Engineer: The target is a carboxymuconolactone decarboxylase-like domain-containing protein from Streptosporangiales.

Target sequence: METVDGFGITAERQFADLWSRSVLTVKERRLLLLGLLVGQGLHDMTEVQLDVALRAGELSEAELREVAVFLTHYAGWARGAQLNGQVESLIERVRRARSDRSGPGG

Starting nanobody, numbered sequentially along the chain: QVQLVESGGGLVQAGGSLRLSCAASGSTSSIKNMGWYRQAPGKQRDFLAVIFSSGDTGYADSVKGRFTISRDNAKNTAYLQMNSLKVEDTAVYYCAADTSFLLLFAYWGQGTQVTVSS

Predicted starting complex, target first:
Amino acid sequence: METVDGFGITAERQFADLWSRSVLTVKERRLLLLGLLVGQGLHDMTEVQLDVALRAGELSEAELREVAVFLTHYAGWARGAQLNGQVESLIERVRRARSDRSGPGG
Amino acid sequence: QVQLVESGGGLVQAGGSLRLSCAASGSTSSIKNMGWYRQAPGKQRDFLAVIFSSGDTGYADSVKGRFTISRDNAKNTAYLQMNSLKVEDTAVYYCAADTSFLLLFAYWGQGTQVTVSS
Repeated sequence: METVDGFGITAERQFADLWSRSVLTVKERRLLLLGLLVGQGLHDMTEVQLDVALRAGELSEAELREVAVFLTHYAGWARGAQLNGQVESLIERVRRARSDRSGPGG
Repeated sequence: QVQLVESGGGLVQAGGSLRLSCAASGSTSSIKNMGWYRQAPGKQRDFLAVIFSSGDTGYADSVKGRFTISRDNAKNTAYLQMNSLKVEDTAVYYCAADTSFLLLFAYWGQGTQVTVSS
């Protein structure tokens, strides 16, 4: 949904400007956002960010598992357990997609 | 290492019950916690229930009161009793095991299909 502030600036432009700021890297911002989303129990939004991070190569499979371990101890076991399942399912899905593309004749 | 095999899935009418089993083999003495998850087509994999090594249990809000996790240590088996099933409970159900002190489920079964018809 597009929103406009009092100076005609859309939400899409505000997010683009935000993510282009240089003091934090894109990876640092992604990790910050993941912590927030898991801590608030926003699992659908978490799934989107995990998918982007893994497919873009911002975070490795090993790093995603470390995020799950770490957040279990700060966001709580229930939200950590949910994140654990999402991470593992995503890794399976991405590996399957990469295997299909790289297989000979397949 | 640890292998997990789920069973007990199938077709059931809404309002019905099913009991899923998860048999563990291999280095089963290393298992600390066992859990159940589910994944519907095109959806994320969702946490359902955990049973800790202490015997304490925990549940996702969506299934609290309807699902019960238990384990039989002599058989190295975890169970998920599912009552008052709804069409939205239709999914592939996965068993998971945590062999760490960090509550990280690293071992997963291949899943069993549960289909709830109206």

Analyst: Every structure and binding outcome here comes from prediction, and none is measured.

Engineer: The first swap is Leu103→Phe in the binder's CDR3, where the leucine rests against the target's Thr72 and Trp77. How does it affect recognition of the target?

Analyst: Predicted recognition improves, and this variant becomes the parent, the design that further swaps build on. Phe103 keeps both contacts and also reaches the target's Ala81. The broader ring probably covers this largely nonpolar patch more fully.

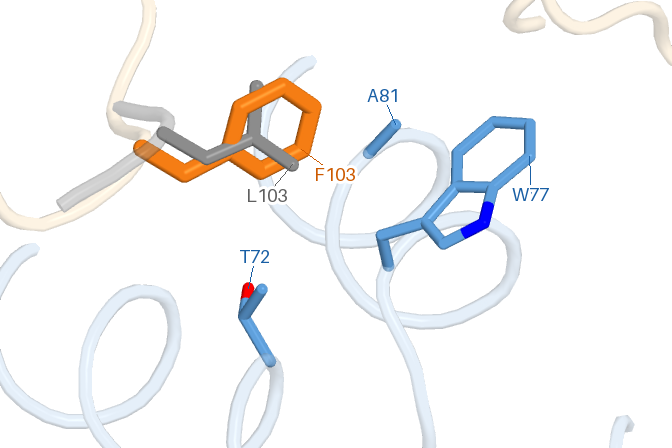
Leu103→Phe beside Thr72, Trp77 and Ala81, with the old side chain gray, the new one orange and the target's residues blue. Here and below, any dashes link polar atoms that lie close in one sampled model; the text goes by what most predictions agree on, which may be fewer bonds.

Engineer: In CDR2, Phe52 only grazes the target's Trp77. Is Phe52→Tyr a downgrade from the parent?

Analyst: Yes, a large predicted downgrade, so Phe52 stays. The variant has no reliable placement on the target. The added hydroxyl may be crowded or lack a hydrogen-bond partner, but the light original contact doesn't explain a loss this big.

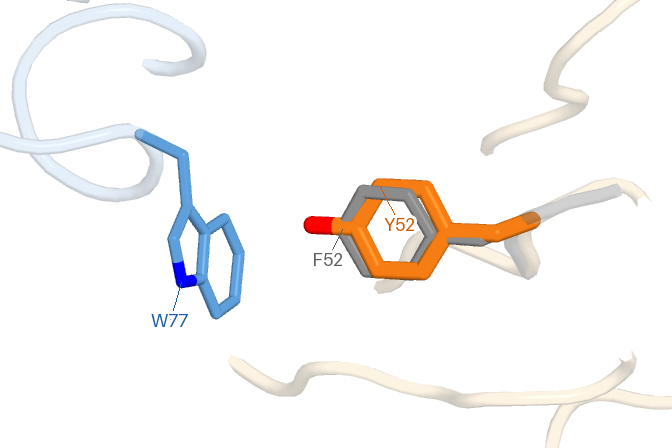
Phe52→Tyr laid onto the parent's pose, with the target's Trp77.

Engineer: Gly58, also in CDR2, just brushes the target's Trp77. Can Gly58→Leu be regarded as beneficial for engaging the target?

Analyst: No, it is predicted to be highly detrimental, and the glycine remains. No convincing bound arrangement emerges. There may be no room for a side chain here, or the backbone may need a shape that glycine adopts most easily.

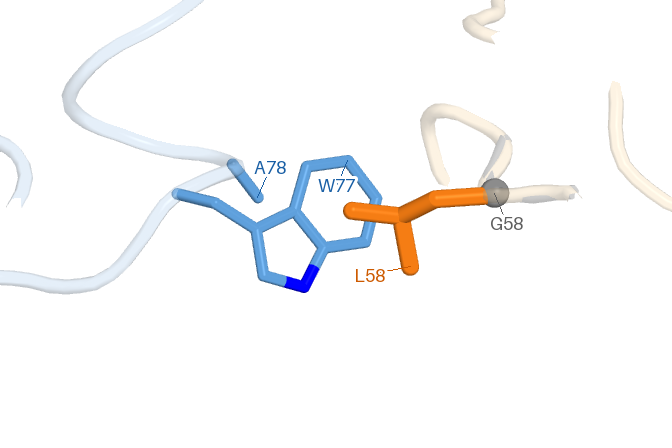
Gly58→Leu superimposed on the parent's pose, near the target's Trp77 and Ala78.

Engineer: Back in CDR3, Leu104 touches the target's Val69. Could Leu104→Tyr boost binding?

Analyst: Yes, predicted binding rises, and this variant is the new parent. Tyr104 keeps Val69, extends to the target's Arg65, Ala68, Asn84 and Glu88, and hydrogen-bonds to Glu88. Elsewhere, the binder's framework Gln44 gains hydrogen bonds to the target's Asp44 and Gln86. Tyrosine seems to suit this mixed surface, with a ring for the nonpolar parts and a hydroxyl for the acidic side chain.

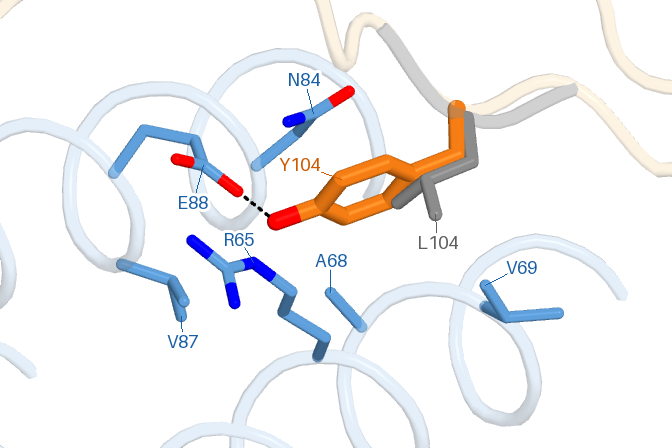
Leu104→Tyr among the target's Arg65, Ala68, Val69, Asn84, Val87 and Glu88.

Engineer: What does Gly58→Asn do to recognition, given the glycine's faint contact with the target's Trp77?

Analyst: Modelled recognition suffers badly, and the parent is unchanged. Where this variant would sit is uncertain. Asparagine is polar and fares like leucine, which suggests that leucine's greasiness is not the problem.

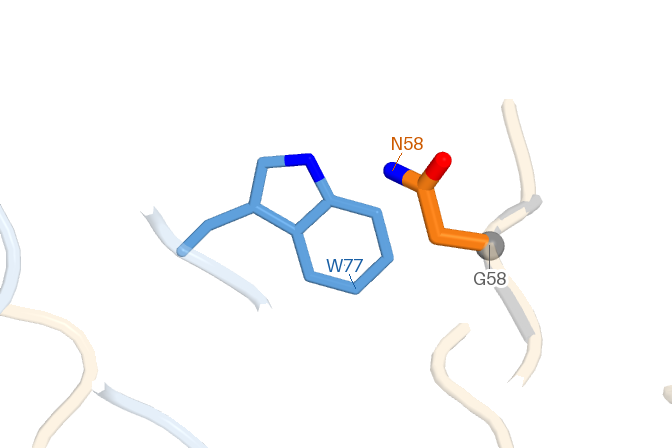
Gly58→Asn overlaid on the parent's pose, with the target's Trp77.

Engineer: Phe105 in CDR3 lies against the target's Asn84 and hydrogen-bonds to it through the binder's backbone. Should Phe105→Ala count as a downgrade?

Analyst: Yes, a steep one in the predictions, so Phe105 is kept. The complex can no longer be modelled with confidence. Alanine has the same backbone groups, so the likely loss is the ring, which may brace the loop as well as cover Asn84.

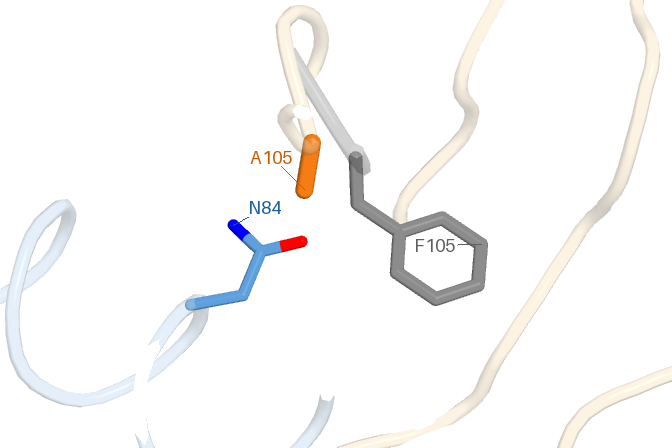
Phe105→Ala placed on the parent's pose, beside the target's Asn84.

Engineer: The parent now carries Tyr104, and its Gly58 still skims the target's Trp77. Is Gly58→Leu beneficial in this setting?

Analyst: No, it is again computed to be very harmful and is set aside. No dependable binding position appears. The extra contacts in CDR3 apparently cannot offset whatever leucine disturbs in CDR2.

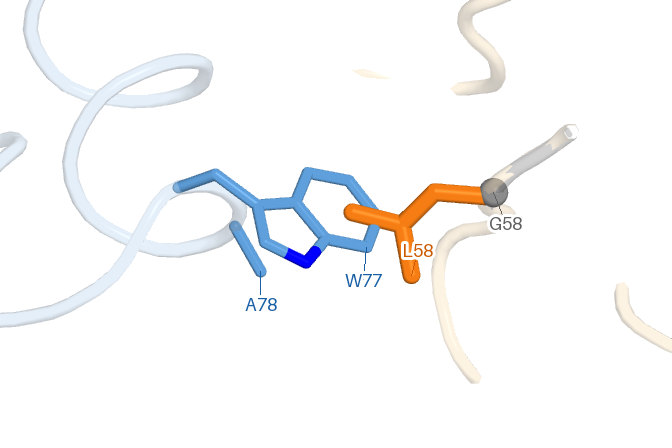
Gly58→Leu laid onto the Tyr104 parent's pose, near the target's Trp77 and Ala78.

Engineer: Phe103 sits against the target's Thr72, Trp77 and Ala81. Could Phe103→Val strengthen binding?

Analyst: No, it is expected to reduce binding sharply, and Phe103 stays. The variant's docking is too uncertain to assign contacts. Valine, leucine and phenylalanine are all hydrophobic, yet the predictions improve in that order, so this position probably needs size and reach too.

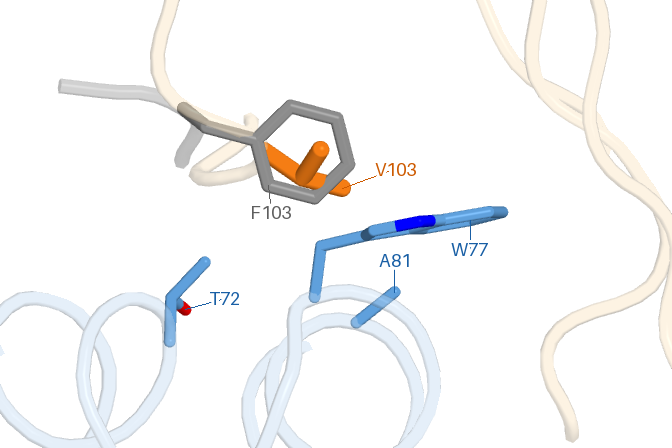
Phe103→Val with the target's Thr72, Trp77 and Ala81.

Engineer: Leu102 in CDR3 contacts the target's Val69, and its backbone hydrogen-bonds to the target's His73. What effect does Leu102→Phe have on recognition?

Analyst: Predicted recognition looks essentially the same, so the parent keeps Leu102. Phe102 makes the same Val69 contact and the same backbone bond. Either hydrophobic side chain seems adequate, and the larger ring finds no new partner.

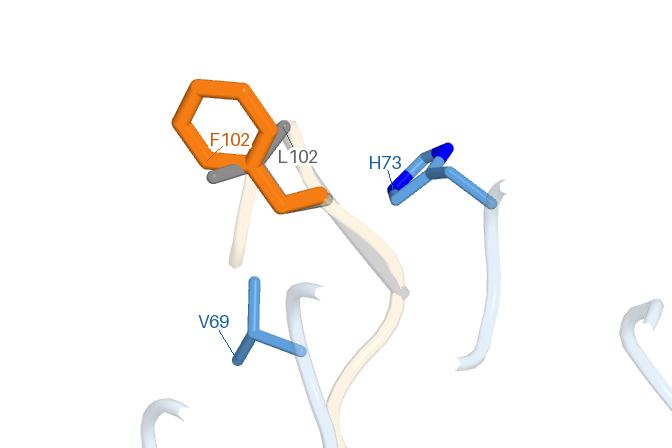
Phe in place of Leu102, next to the target's Val69 and His73.

Engineer: Gly58→Lys puts a long, charged side chain where the glycine lightly meets the target's Trp77. Is that a step down from the parent?

Analyst: Yes, the predictions put it far below, and it is dropped. They give no trustworthy picture of the bound variant. Since uncharged replacements also fare badly, charge alone is unlikely to be the cause.

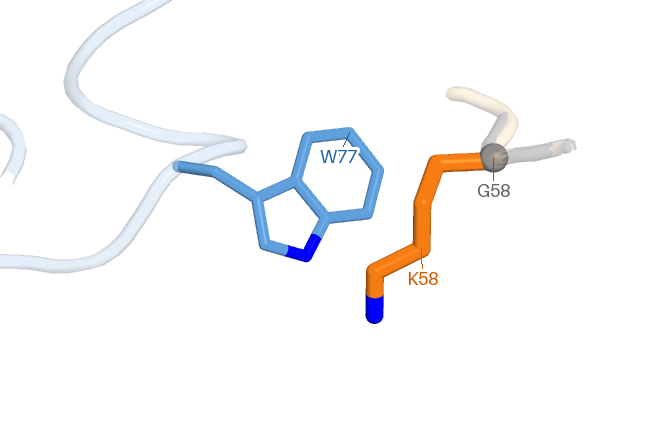
Gly58→Lys superimposed on the parent's pose, with the target's Trp77.

Engineer: Gly58→Ser adds only a small side chain at that glancing contact with the target's Trp77. Does it benefit engagement?

Analyst: No, it is strongly detrimental in the models, so Gly58 remains. This variant also lacks a well-defined position on the target. With even serine poorly tolerated, I infer a very tight space or a backbone that needs glycine, though the contacts cannot distinguish the two.

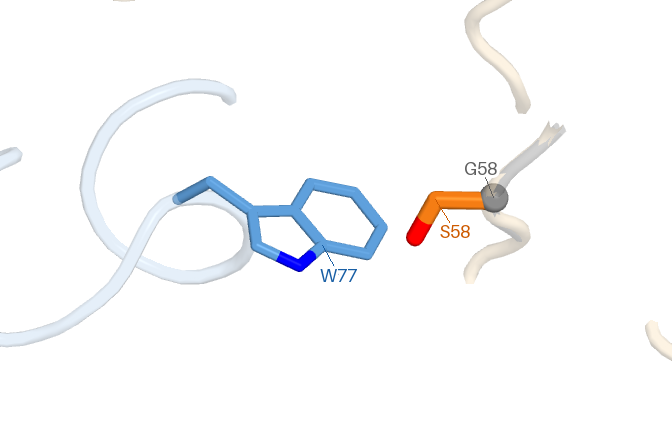
Gly58→Ser overlaid on the parent's pose, with the target's Trp77.

Engineer: Tyr104 touches the target's Arg65, Ala68, Val69, Asn84 and Glu88, with a hydrogen bond to Glu88. Could Tyr104→Arg boost binding?

Analyst: No, predicted binding falls a long way, and the tyrosine is retained. Arg104 holds on to Val69 alone. Arginine could in principle pair with Glu88, but no such salt bridge appears. A flexible chain probably fills the site less well than a ring, and the target's Arg65 may also repel it.

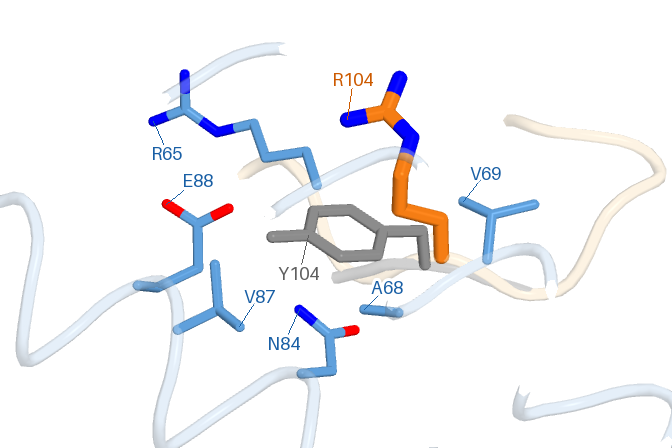
Tyr104→Arg among the target's Arg65, Ala68, Val69, Asn84, Val87 and Glu88.

Engineer: Phe105 meets the target's Asn84 through both packing and a backbone hydrogen bond. How does Phe105→Tyr change recognition?

Analyst: Computed recognition suffers greatly, so the parent stands. Tyr105 preserves both interactions with Asn84, but the binder's Phe103 loses touch with the target's Ala81. The hydroxyl may nudge the loop out of place, although that small change hardly accounts for the whole drop. Taken with alanine, it suggests a need for a ring without a polar tip.

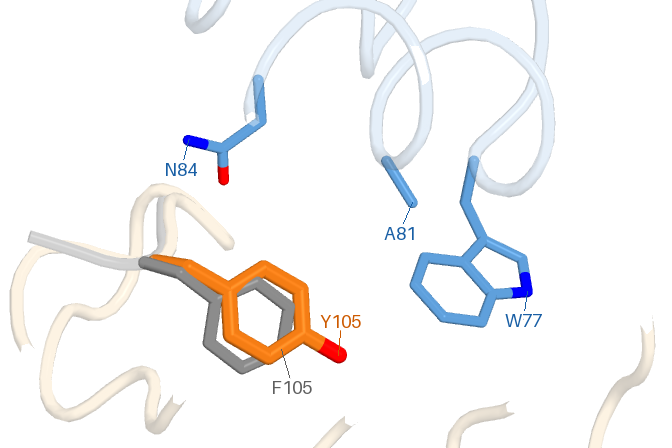
Phe105→Tyr with the target's Trp77, Ala81 and Asn84.

Engineer: Tyr104→Asn replaces the residue that spans the target's surface from Arg65 and Val69 to Asn84 and Glu88. Is it a downgrade?

Analyst: Yes, a severe predicted downgrade, and Tyr104 stays. Only the Val69 contact survives. Asparagine can form hydrogen bonds, but it is probably too short to reach Glu88 and offers little surface for packing.

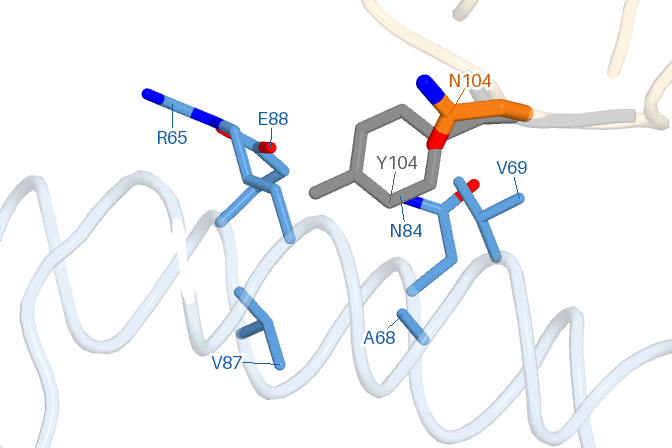
Tyr104→Asn with the target's Arg65, Ala68, Val69, Asn84, Val87 and Glu88.

Engineer: Phe101 in CDR3 has no persistent contact with the target. Can Phe101→Gly be considered beneficial?

Analyst: Yes, it is predicted to be beneficial, and this variant becomes the parent. Gly101 makes no lasting contact either, so the contacts don't explain the gain. Perhaps losing the bulky ring, or gaining backbone freedom, lets the neighbouring loop residues settle more easily.

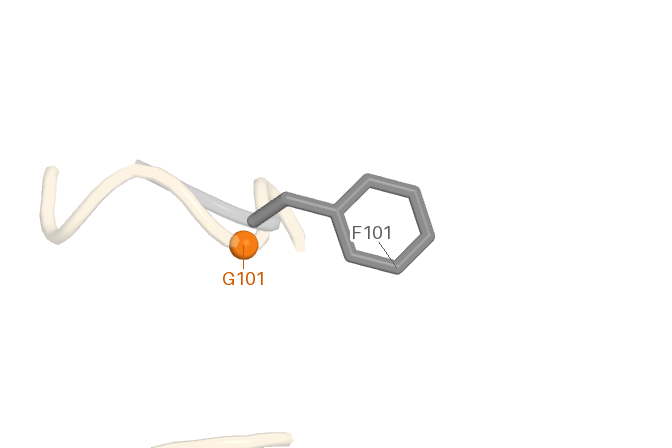
Phe101→Gly, with no target residue close enough to be drawn.

Engineer: In this parent, Tyr104 still contacts the target's Arg65, Ala68, Val69 and Asn84, and both touches and hydrogen-bonds to Glu88. Could Tyr104→Gln boost binding?

Analyst: No, it is expected to reduce binding, so Tyr104 is kept. Gln104 touches just Val69, and the Glu88 bond is gone. As with arginine and asparagine, a polar group seems insufficient without the rigid ring that positions it and covers the surrounding surface.

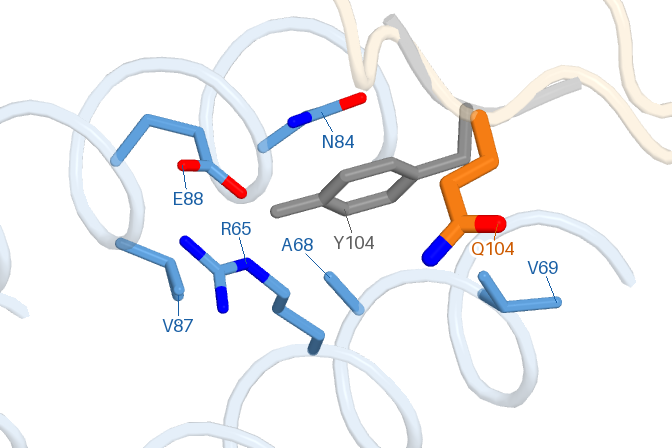
Tyr104→Gln amid the target's Arg65, Ala68, Val69, Asn84, Val87 and Glu88.

Engineer: Which design comes out best overall?

Analyst: The one carrying Leu103→Phe, Leu104→Tyr and Phe101→Gly. It is predicted to bind far better than the starting nanobody, and its interface is modelled with confidence.

Final sequence: QVQLVESGGGLVQAGGSLRLSCAASGSTSSIKNMGWYRQAPGKQRDFLAVIFSSGDTGYADSVKGRFTISRDNAKNTAYLQMNSLKVEDTAVYYCAADTSGLFYFAYWGQGTQVTVSS

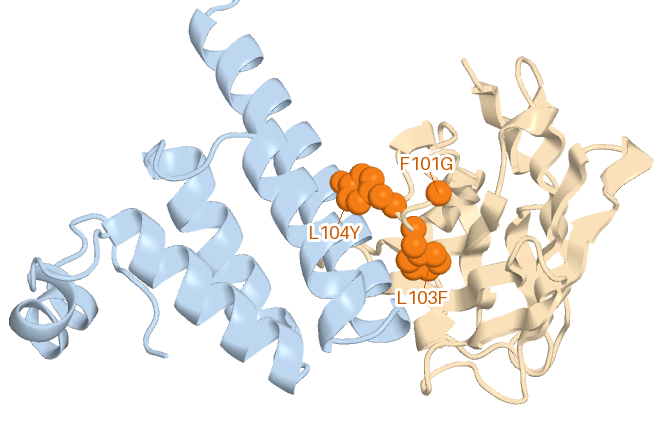
The whole final complex, with the target pale blue, the binder pale orange and the side chains that differ from the start shown as orange spheres.

Engineer: What does this target want from a binder?

Analyst: The predictions favor a CDR3 that lays aromatic rings against the target's helices. That means phenylalanine at binder position 103 for Thr72, Trp77 and Ala81, tyrosine at 104 for the patch around Val69 and the bond to Glu88, and phenylalanine at 105 against Asn84. Leucine or phenylalanine serves at 102, whose backbone bonds to His73, and glycine is preferred over phenylalanine at 101.

The binder's Phe47, Val50 and Phe52 gather around the target's Trp77, and the framework supplies much of the rest. Its Tyr37 hydrogen-bonds to the backbone of Ala81, Gln39 to Ser89 and Gln44 to Gln86, while Arg45, Asp46 and Phe47 bond to Gln82. Arg45 also forms a salt bridge with Glu92, and Trp108 lies against Gly85 and Glu88. No variant changes the framework or Val50, so their best side chains remain an open question.

The predictions argue against replacing the binder's Gly58, adding a hydroxyl to Phe52 or Phe105, shrinking 103 or 105, and trading Tyr104 for a polar side chain with no ring.